Student: The target is a glutaredoxin domain-containing protein from Panagrolaimidae, and this site mixes greasy side chains with amides and positive charges. How does a minibinder cover the first kind while satisfying the others?

Target: MGNSIGSKVNNEQIQKEIDDYPVVMYTKPHCGYCKMAKNLLNEEKILFKERDLDLAEATNPEGYQAYVNGLVYTTRQTTVPQIFICGRFIGGYTELYNLREAQELFKSLDECSYKYDPVV

Starting binder: SNSSKEEEEEILDEAEKLMIEYMDDPENPTEEQREKAKELIELLKNSNIEKELKDFYIEILEDILKKIDEKLS

This is the structural model for those sequences.
Amino acid sequence: MGNSIGSKVNNEQIQKEIDDYPVVMYTKPHCGYCKMAKNLLNEEKILFKERDLDLAEATNPEGYQAYVNGLVYTTRQTTVPQIFICGRFIGGYTELYNLREAQELFKSLDECSYKYDPVV
Amino acid sequence: SNSSKEEEEEILDEAEKLMIEYMDDPENPTEEQREKAKELIELLKNSNIEKELKDFYIEILEDILKKIDEKLS
Repeated sequence: MGNSIGSKVNNEQIQKEIDDYPVVMYTKPHCGYCKMAKNLLNEEKILFKERDLDLAEATNPEGYQAYVNGLVYTTRQTTVPQIFICGRFIGGYTELYNLREAQELFKSLDECSYKYDPVV
Repeated sequence: SNSSKEEEEEILDEAEKLMIEYMDDPENPTEEQREKAKELIELLKNSNIEKELKDFYIEILEDILKKIDEKLS
């Protein structure tokens, strides 16, 4: 999955972001499921990086559409939250909740916890 | 190259606008969004836009349309 679809899709930036930290969550302000997902991770004491899409738009308005296209190209989802664990798309809040209830959440983190220094 | 390239850019811009609009409030879609998605899917299918790119937008718009139909039905 390269950038063969031209400049409309910036999936390289998305890949860099999701590979750069064990848990990455894409969010928007005033998103109830985003708050629930963040609360779940905080209850489990799991650190994560949040990528607020409105902040991304404000920071780089000219590149924003290609960035969002990159995210949607990667996940095929148009709603938030969009949650990645060890570079893998888990889904949104419901999928995160189901992982915890199935006692699979920490197993999902094991693949990269010792390889990903949050400062690197 | 002239009108065709301009038409392609407009189709993509409108598709991106609809995608962002839907993403901003997916719980409250509108009939206008539904009709625009149908229109854009047809325009994309009949366009000279690169296949991989138009297939991406078609896939996303078809999914959005399905979700809108579920909410409005």

Tutor: All the structures and binding effects here are computed, with no laboratory measurement behind them. Initially, the binder's first and third helices face the target. Its Ile20, Met23, Phe56 and Ile60 cover a patch around target Val68 and Val72, while its Glu16, Asp24 and Glu59 pair with target Lys8, Lys28 and Arg76, respectively. Each variant mutates the best binder so far, called the reference.

Student: Were the binder to carry tryptophan in place of both Leu12 and Glu50, how would it fare?

Tutor: Likely far worse than the reference. Leu12, in the first helix, rests against target Lys8, and Glu50, in a loop, grazes target Ser4 and Ile5. The variant cannot be placed reliably. Crowding by the large rings is plausible, but neither mutation can be blamed alone.

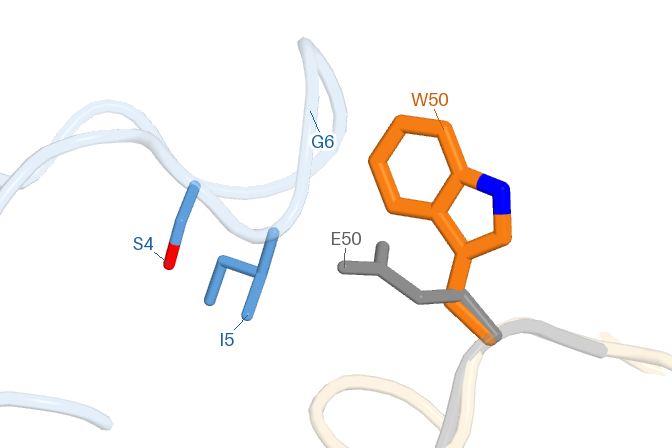
Tryptophan (orange) in place of Glu50 (gray), overlaid on the reference pose, with target Ser4, Ile5 and Gly6 (blue). The close-ups each come from a single predicted structure, whose polar contacts are dashed; the description keeps to bonds found in a majority of the models.

Student: Tighter or looser binding with aspartate in place of Glu9?

Tutor: Tighter, as predicted, so this becomes the reference. Glu9, in the first helix, has no steady partner, whereas aspartate hydrogen-bonds to target Asn3. Binder Leu12 and Leu53 also settle against that asparagine. The shorter acid may suit a closer approach to the target's N-terminus.

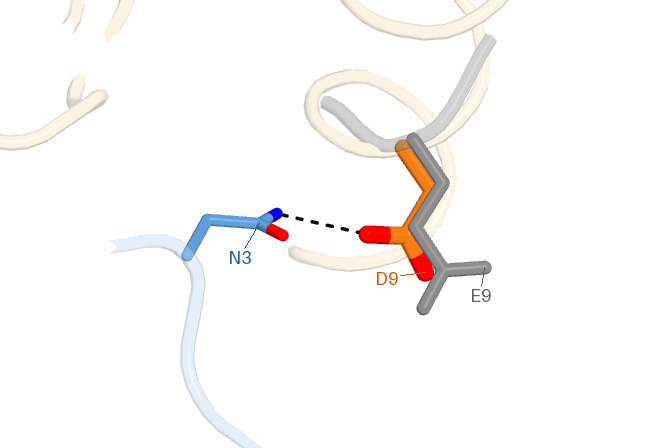
Aspartate in place of Glu9, with target Asn3.

Student: Is threonine in place of Tyr22, with asparagine in place of Phe56, bad news for binding?

Tutor: Yes, predicted binding suffers greatly. Tyr22 lies against target Thr78, and Phe56, in the third helix, covers target Ile5, Asn69, Val72 and Tyr73. The variant docks differently, with threonine unpartnered and asparagine hydrogen-bonded to the backbone of target Gly32. Losing both rings probably removes too much packing surface.

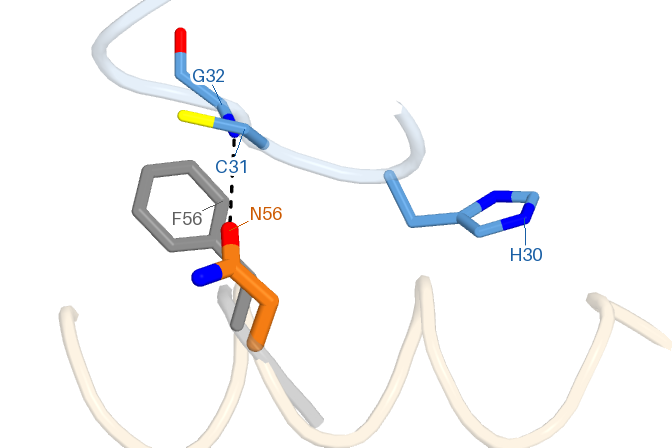
Asparagine in place of Phe56, with target His30, Cys31 and Gly32 and the old binder overlaid on the new pose.

Student: How would the binder fare with arginine in place of Met23?

Tutor: Likely far worse. Met23, late in the first helix, nestles among target Val68, Val72 and Thr78. With arginine, no trustworthy arrangement emerges, perhaps because this largely nonpolar patch cannot repay the cost of stripping water from a charge.

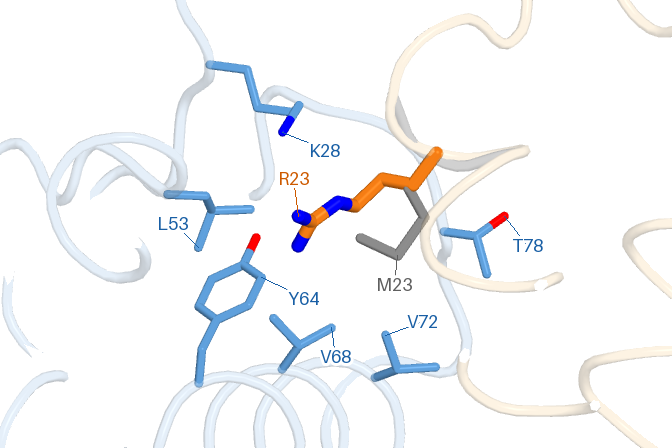
Arginine in place of Met23, overlaid on the reference pose, with target Val68, Val72 and Thr78.

Student: Tighter or looser with arginine in place of Glu8?

Tutor: Looser, by prediction. Glu8, in the first helix, only brushes target Asn3, and arginine finds no lasting partner. Binder Asp9, Leu12 and Leu53 all lose their contacts with that asparagine, so reversing the charge may unsettle this edge.

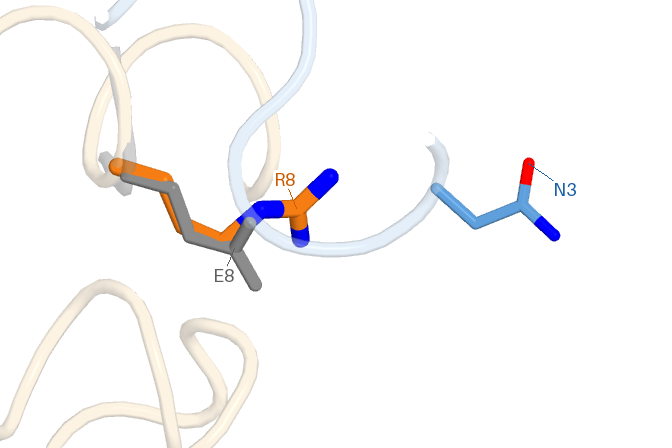
Arginine in place of Glu8, with target Asn3.

Student: Frankly, is serine in place of Met19 bad news?

Tutor: Yes, modelled binding falls sharply. Met19, in the first helix, only skims target Gln65, Val68 and Asn69, yet the serine variant has no dependable pose. Such light contacts don't explain the loss, though methionine might support the nonpolar side chains around it.

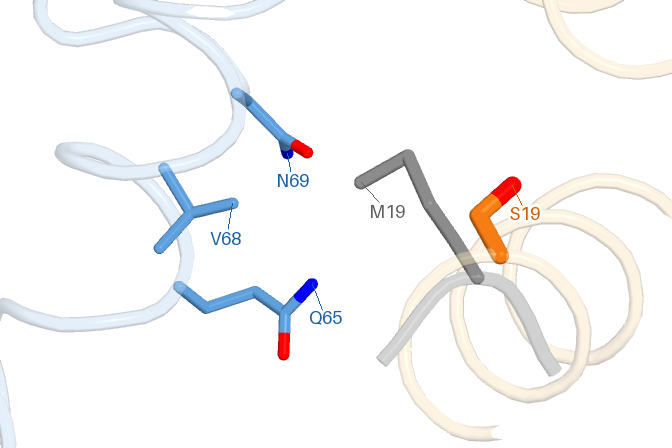
Serine in place of Met19, with target Gln65, Val68 and Asn69.

Student: Were the binder to carry isoleucine in place of its Leu53, how would it compare?

Tutor: Likely on par with the reference, which stays. This third-helix leucine touches target Asn3, Ser4, Ile5 and Lys8. Isoleucine keeps Ser4 and Ile5, and although some neighbouring contacts also lapse, a similarly sized greasy residue seems adequate.

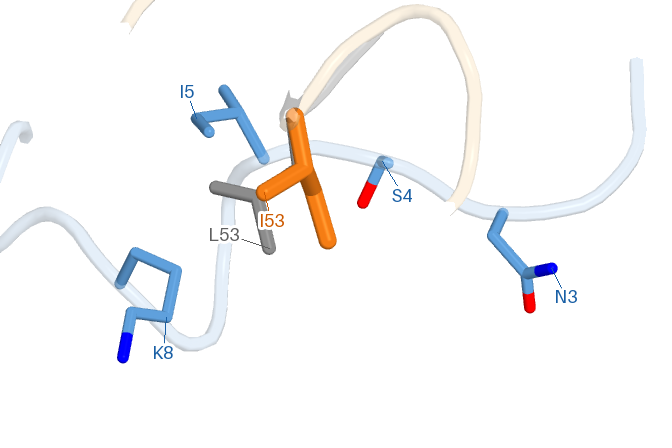
Isoleucine in place of binder Leu53, with target Asn3, Ser4, Ile5 and Lys8.

Student: Tighter or looser with alanine in place of Leu12?

Tutor: Tighter in the prediction, and alanine is carried forward. Leu12 leans on target Asn3 in the reference, while alanine just reaches target Lys8. The binder gives up contacts with target Asn3 and Ser4, but its Asp13 and Glu16 gain hydrogen bonds to target Gln65. Less bulk may let the first helix sit better against the target's helix.

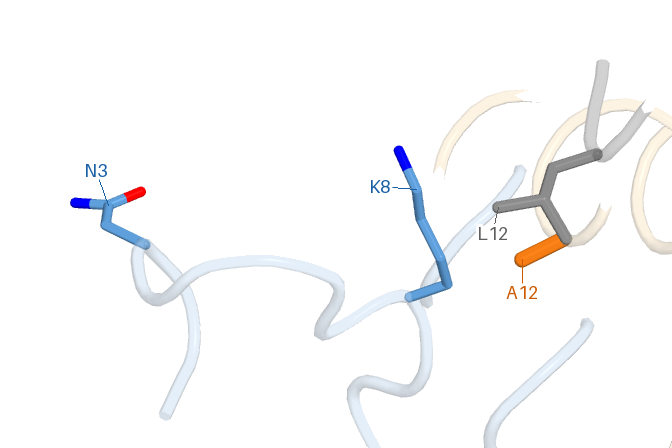
Alanine in place of Leu12, with target Asn3 and Lys8.

Student: Is glutamate in place of Met23 bad news?

Tutor: Yes, computed binding suffers badly. The binder adopts another pose, with glutamate against target Ile5 and Gly6 instead of methionine's partners, Val68, Val72 and Thr78. That patch appears to reject charge of either sign.

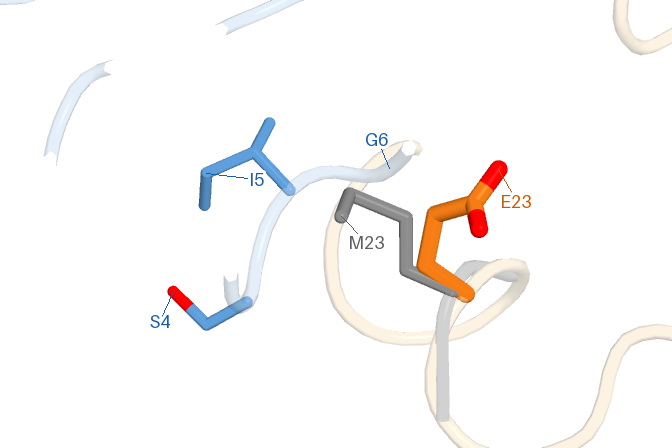
Glutamate in place of Met23, with target Ser4, Ile5 and Gly6 and the old binder overlaid on the new pose.

Student: How would asparagine in place of Asp24 fare?

Tutor: Likely level with the reference, so aspartate stays. Its salt bridge from the end of the first helix to target Lys28 becomes a hydrogen bond. A neutral polar partner apparently serves that lysine about as well.

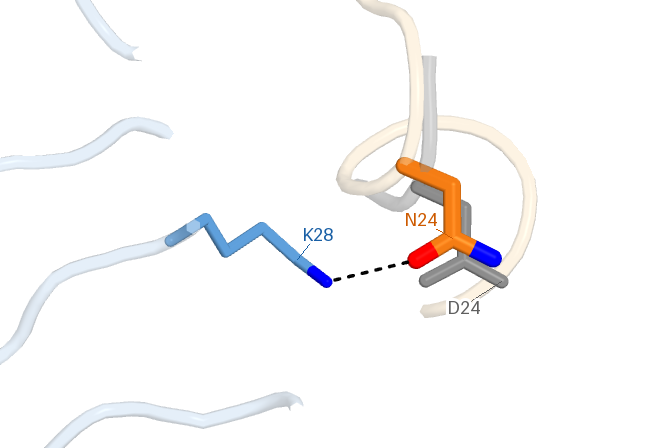
Asparagine in place of Asp24, with target Lys28.

Student: Tighter or looser with tyrosine in place of Lys5?

Tutor: Looser, as modelled. Early in the first helix, lysine grazes target Ile5, and tyrosine grazes target Asn3. Some contacts appear elsewhere, including a salt bridge from binder Asp13 to target Lys8, but binder Asp13 and Glu16 lose their hydrogen bonds to target Gln65. That may be a poor exchange.

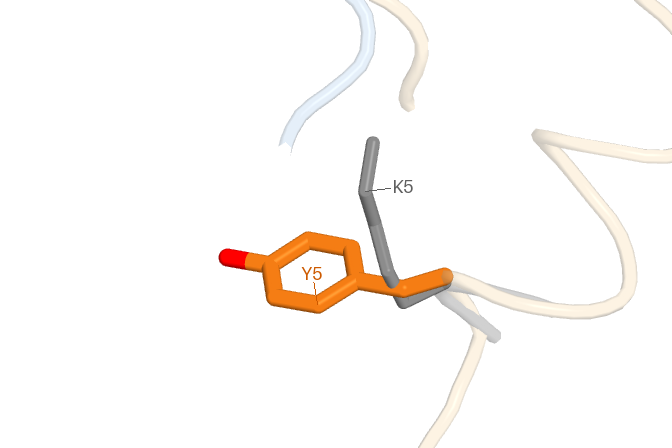
Tyrosine in place of Lys5, with the old binder overlaid on the new pose and no target residue near enough to draw.

Student: Honestly, is histidine in place of Met23 bad news?

Tutor: Yes, expected binding drops steeply. Methionine's fit against target Val68, Val72 and Thr78 gives way to an uncertain placement. Histidine is mostly neutral, but rigid and polar, which suggests that this spot needs a flexible, greasy chain as well as an absence of charge.

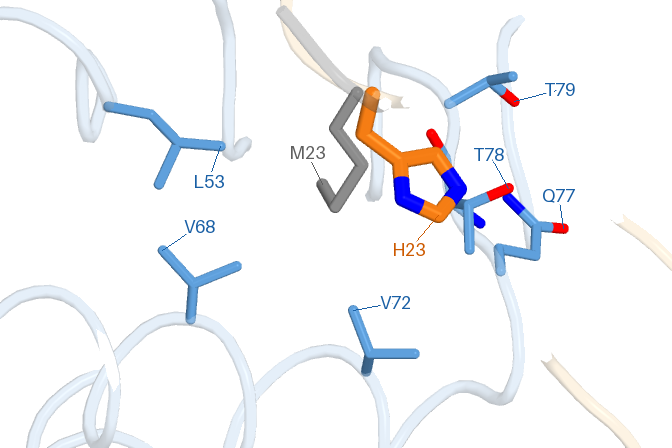
Histidine in place of Met23, overlaid on the reference pose, with target Val68, Val72 and Thr78.

Student: Were the binder to carry glycine in place of Asp13, how would it do?

Tutor: Likely far worse than the reference. Asp13 hydrogen-bonds from the first helix to target Gln65, and glycine holds no steady contact. Besides losing that bond, glycine may weaken the helix by making the backbone more flexible.

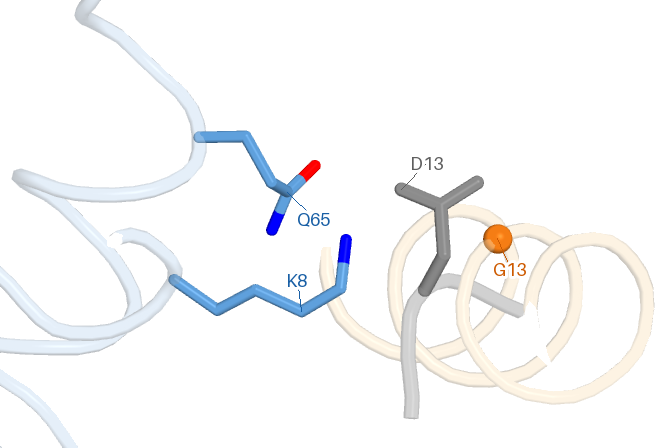
Glycine in place of Asp13, with target Lys8 and Gln65.

Student: Tighter or looser with glutamate in place of Asp13?

Tutor: Much looser, by prediction. Glutamate keeps the charge and suits helices, yet it merely brushes target Gln65, without the hydrogen bond. Taken with glycine, this points to aspartate's exact reach as the useful property.

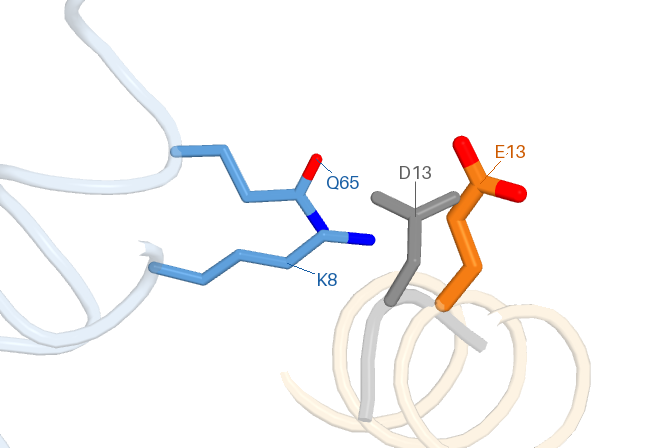
Glutamate in place of Asp13, with target Lys8 and Gln65.

Student: Is tyrosine in place of both Phe56 and Ile60 bad news?

Tutor: Yes, predicted binding suffers heavily. Both third-helix residues press on target Val72 and Arg76, and Phe56 also meets target Tyr73. The variant finds no convincing pose. Buried hydroxyls or added bulk could be responsible, and the two mutations' effects can't be separated.

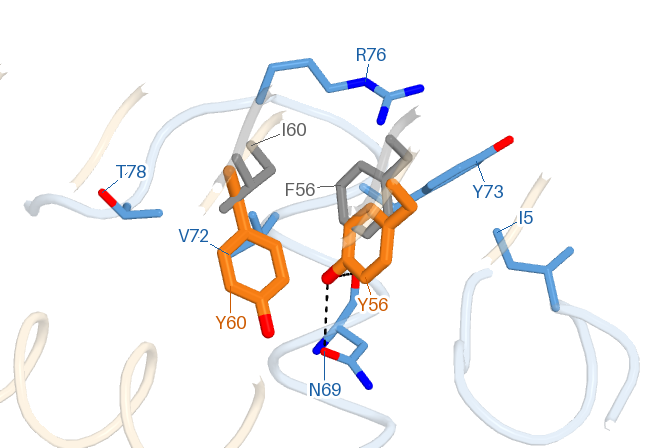
Tyrosine in place of Phe56 and Ile60, with target Val72, Tyr73 and Arg76.

Student: How would the binder fare with asparagine in place of Asp9?

Tutor: Likely on par, leaving the reference unchanged. By now Asp9 only skims target Ile5 and Lys8, and asparagine just skims that lysine. Charge seems to matter little at this position in the current arrangement.

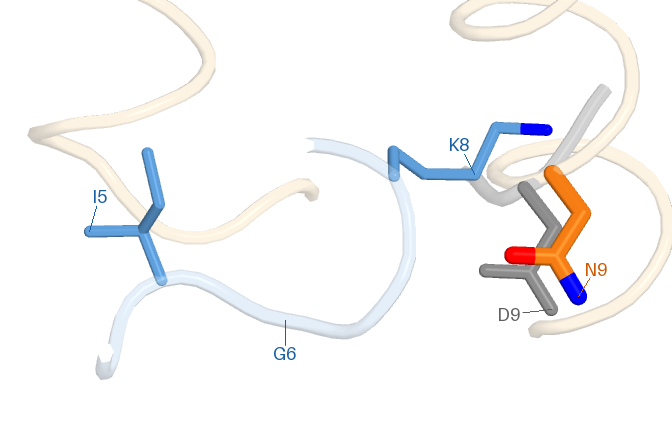
Asparagine in place of Asp9, with target Ile5, Gly6 and Lys8.

Student: Tighter or looser with glutamate in place of Met19 and alanine in place of Asp24?

Tutor: Far looser, as computed. In this reference Met19 rests on target Val72 and Asp24 pairs with target Lys28, whereas the variant's position is unresolved. Putting a charge beside valine and removing the lysine's partner could each contribute.

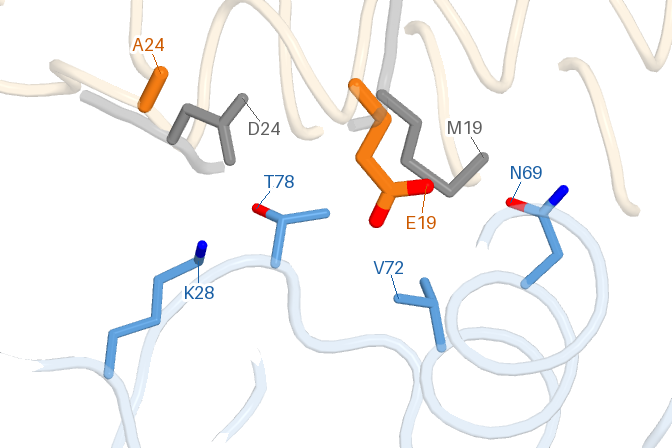
Glutamate in place of Met19 and alanine in place of Asp24, overlaid on the reference pose, with target Lys28 and Val72.

Student: Is aspartate in place of Glu8, with serine in place of Glu16, bad news?

Tutor: No, good news: predicted binding rises, and both are kept. Neither acid at binder position 8 has a steady partner. Serine, midway along the first helix, retains glutamate's hydrogen bond to target Asn69 and still touches target Gln65, though without bonding to it. Binder Ala12 and Asp13 now engage target Lys8, and Met19 gains target Val68, while Phe56 leaves target Arg76. The smaller serine may permit closer seating, but neither mutation is tried alone.

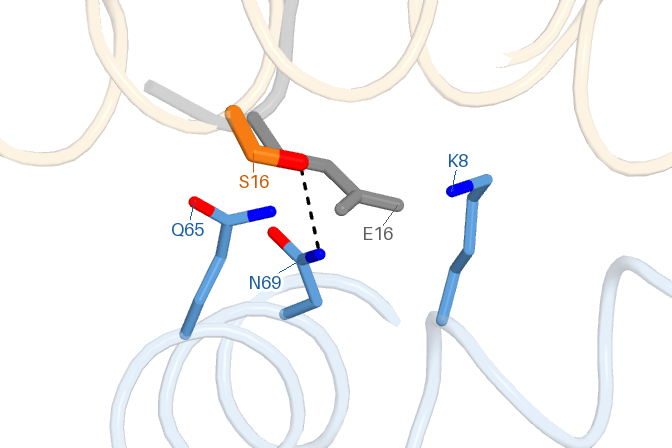
Serine in place of Glu16, with target Lys8, Gln65 and Asn69.

Student: Which design is best overall?

Tutor: That one, predicted to bind far better than the start, with a confidently modelled interface. It carries aspartate in place of both Glu8 and Glu9, alanine in place of Leu12 and serine in place of Glu16.

Its sequence: SNSSKEEDDEIADEASKLMIEYMDDPENPTEEQREKAKELIELLKNSNIEKELKDFYIEILEDILKKIDEKLS

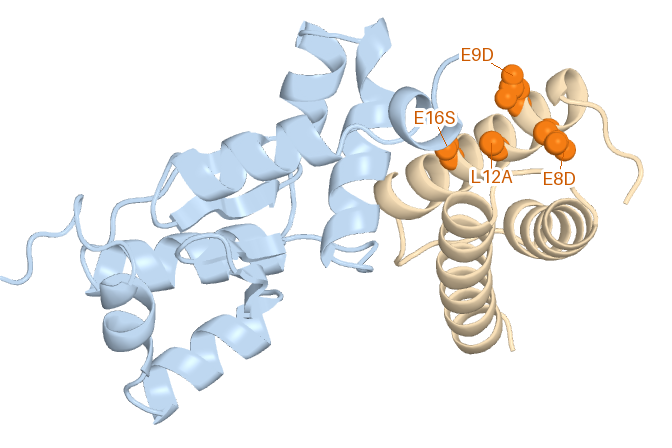
The whole final complex, with the target pale blue, the binder pale orange and side chains that differ from the start as orange spheres.

Student: So what does this target want from a binder?

Tutor: The predictions favor a nonpolar centre, with binder Met19, Ile20, Met23, Phe56 and Ile60 covering target Val68, Val72 and their neighbours. The evidence is most direct for the methionines, since Phe56 and Ile60 change only in double mutants and Ile20 is never varied.

Beside that centre, they favor short side chains on the first helix: Ala12 against target Lys8, Asp13 bridging target Lys8 and Gln65, and possibly Ser16 at target Asn69. At the rim, target Lys28 accepts an acid or an amide at binder position 24, and target Arg76 pairs with binder Glu59.

They disfavor charged or polar replacements for the methionines, glycine or a longer acid at binder position 13, arginine at 8 and tyrosine at 5. The paired mutations also caution against adding bulky rings or stripping away the existing ones.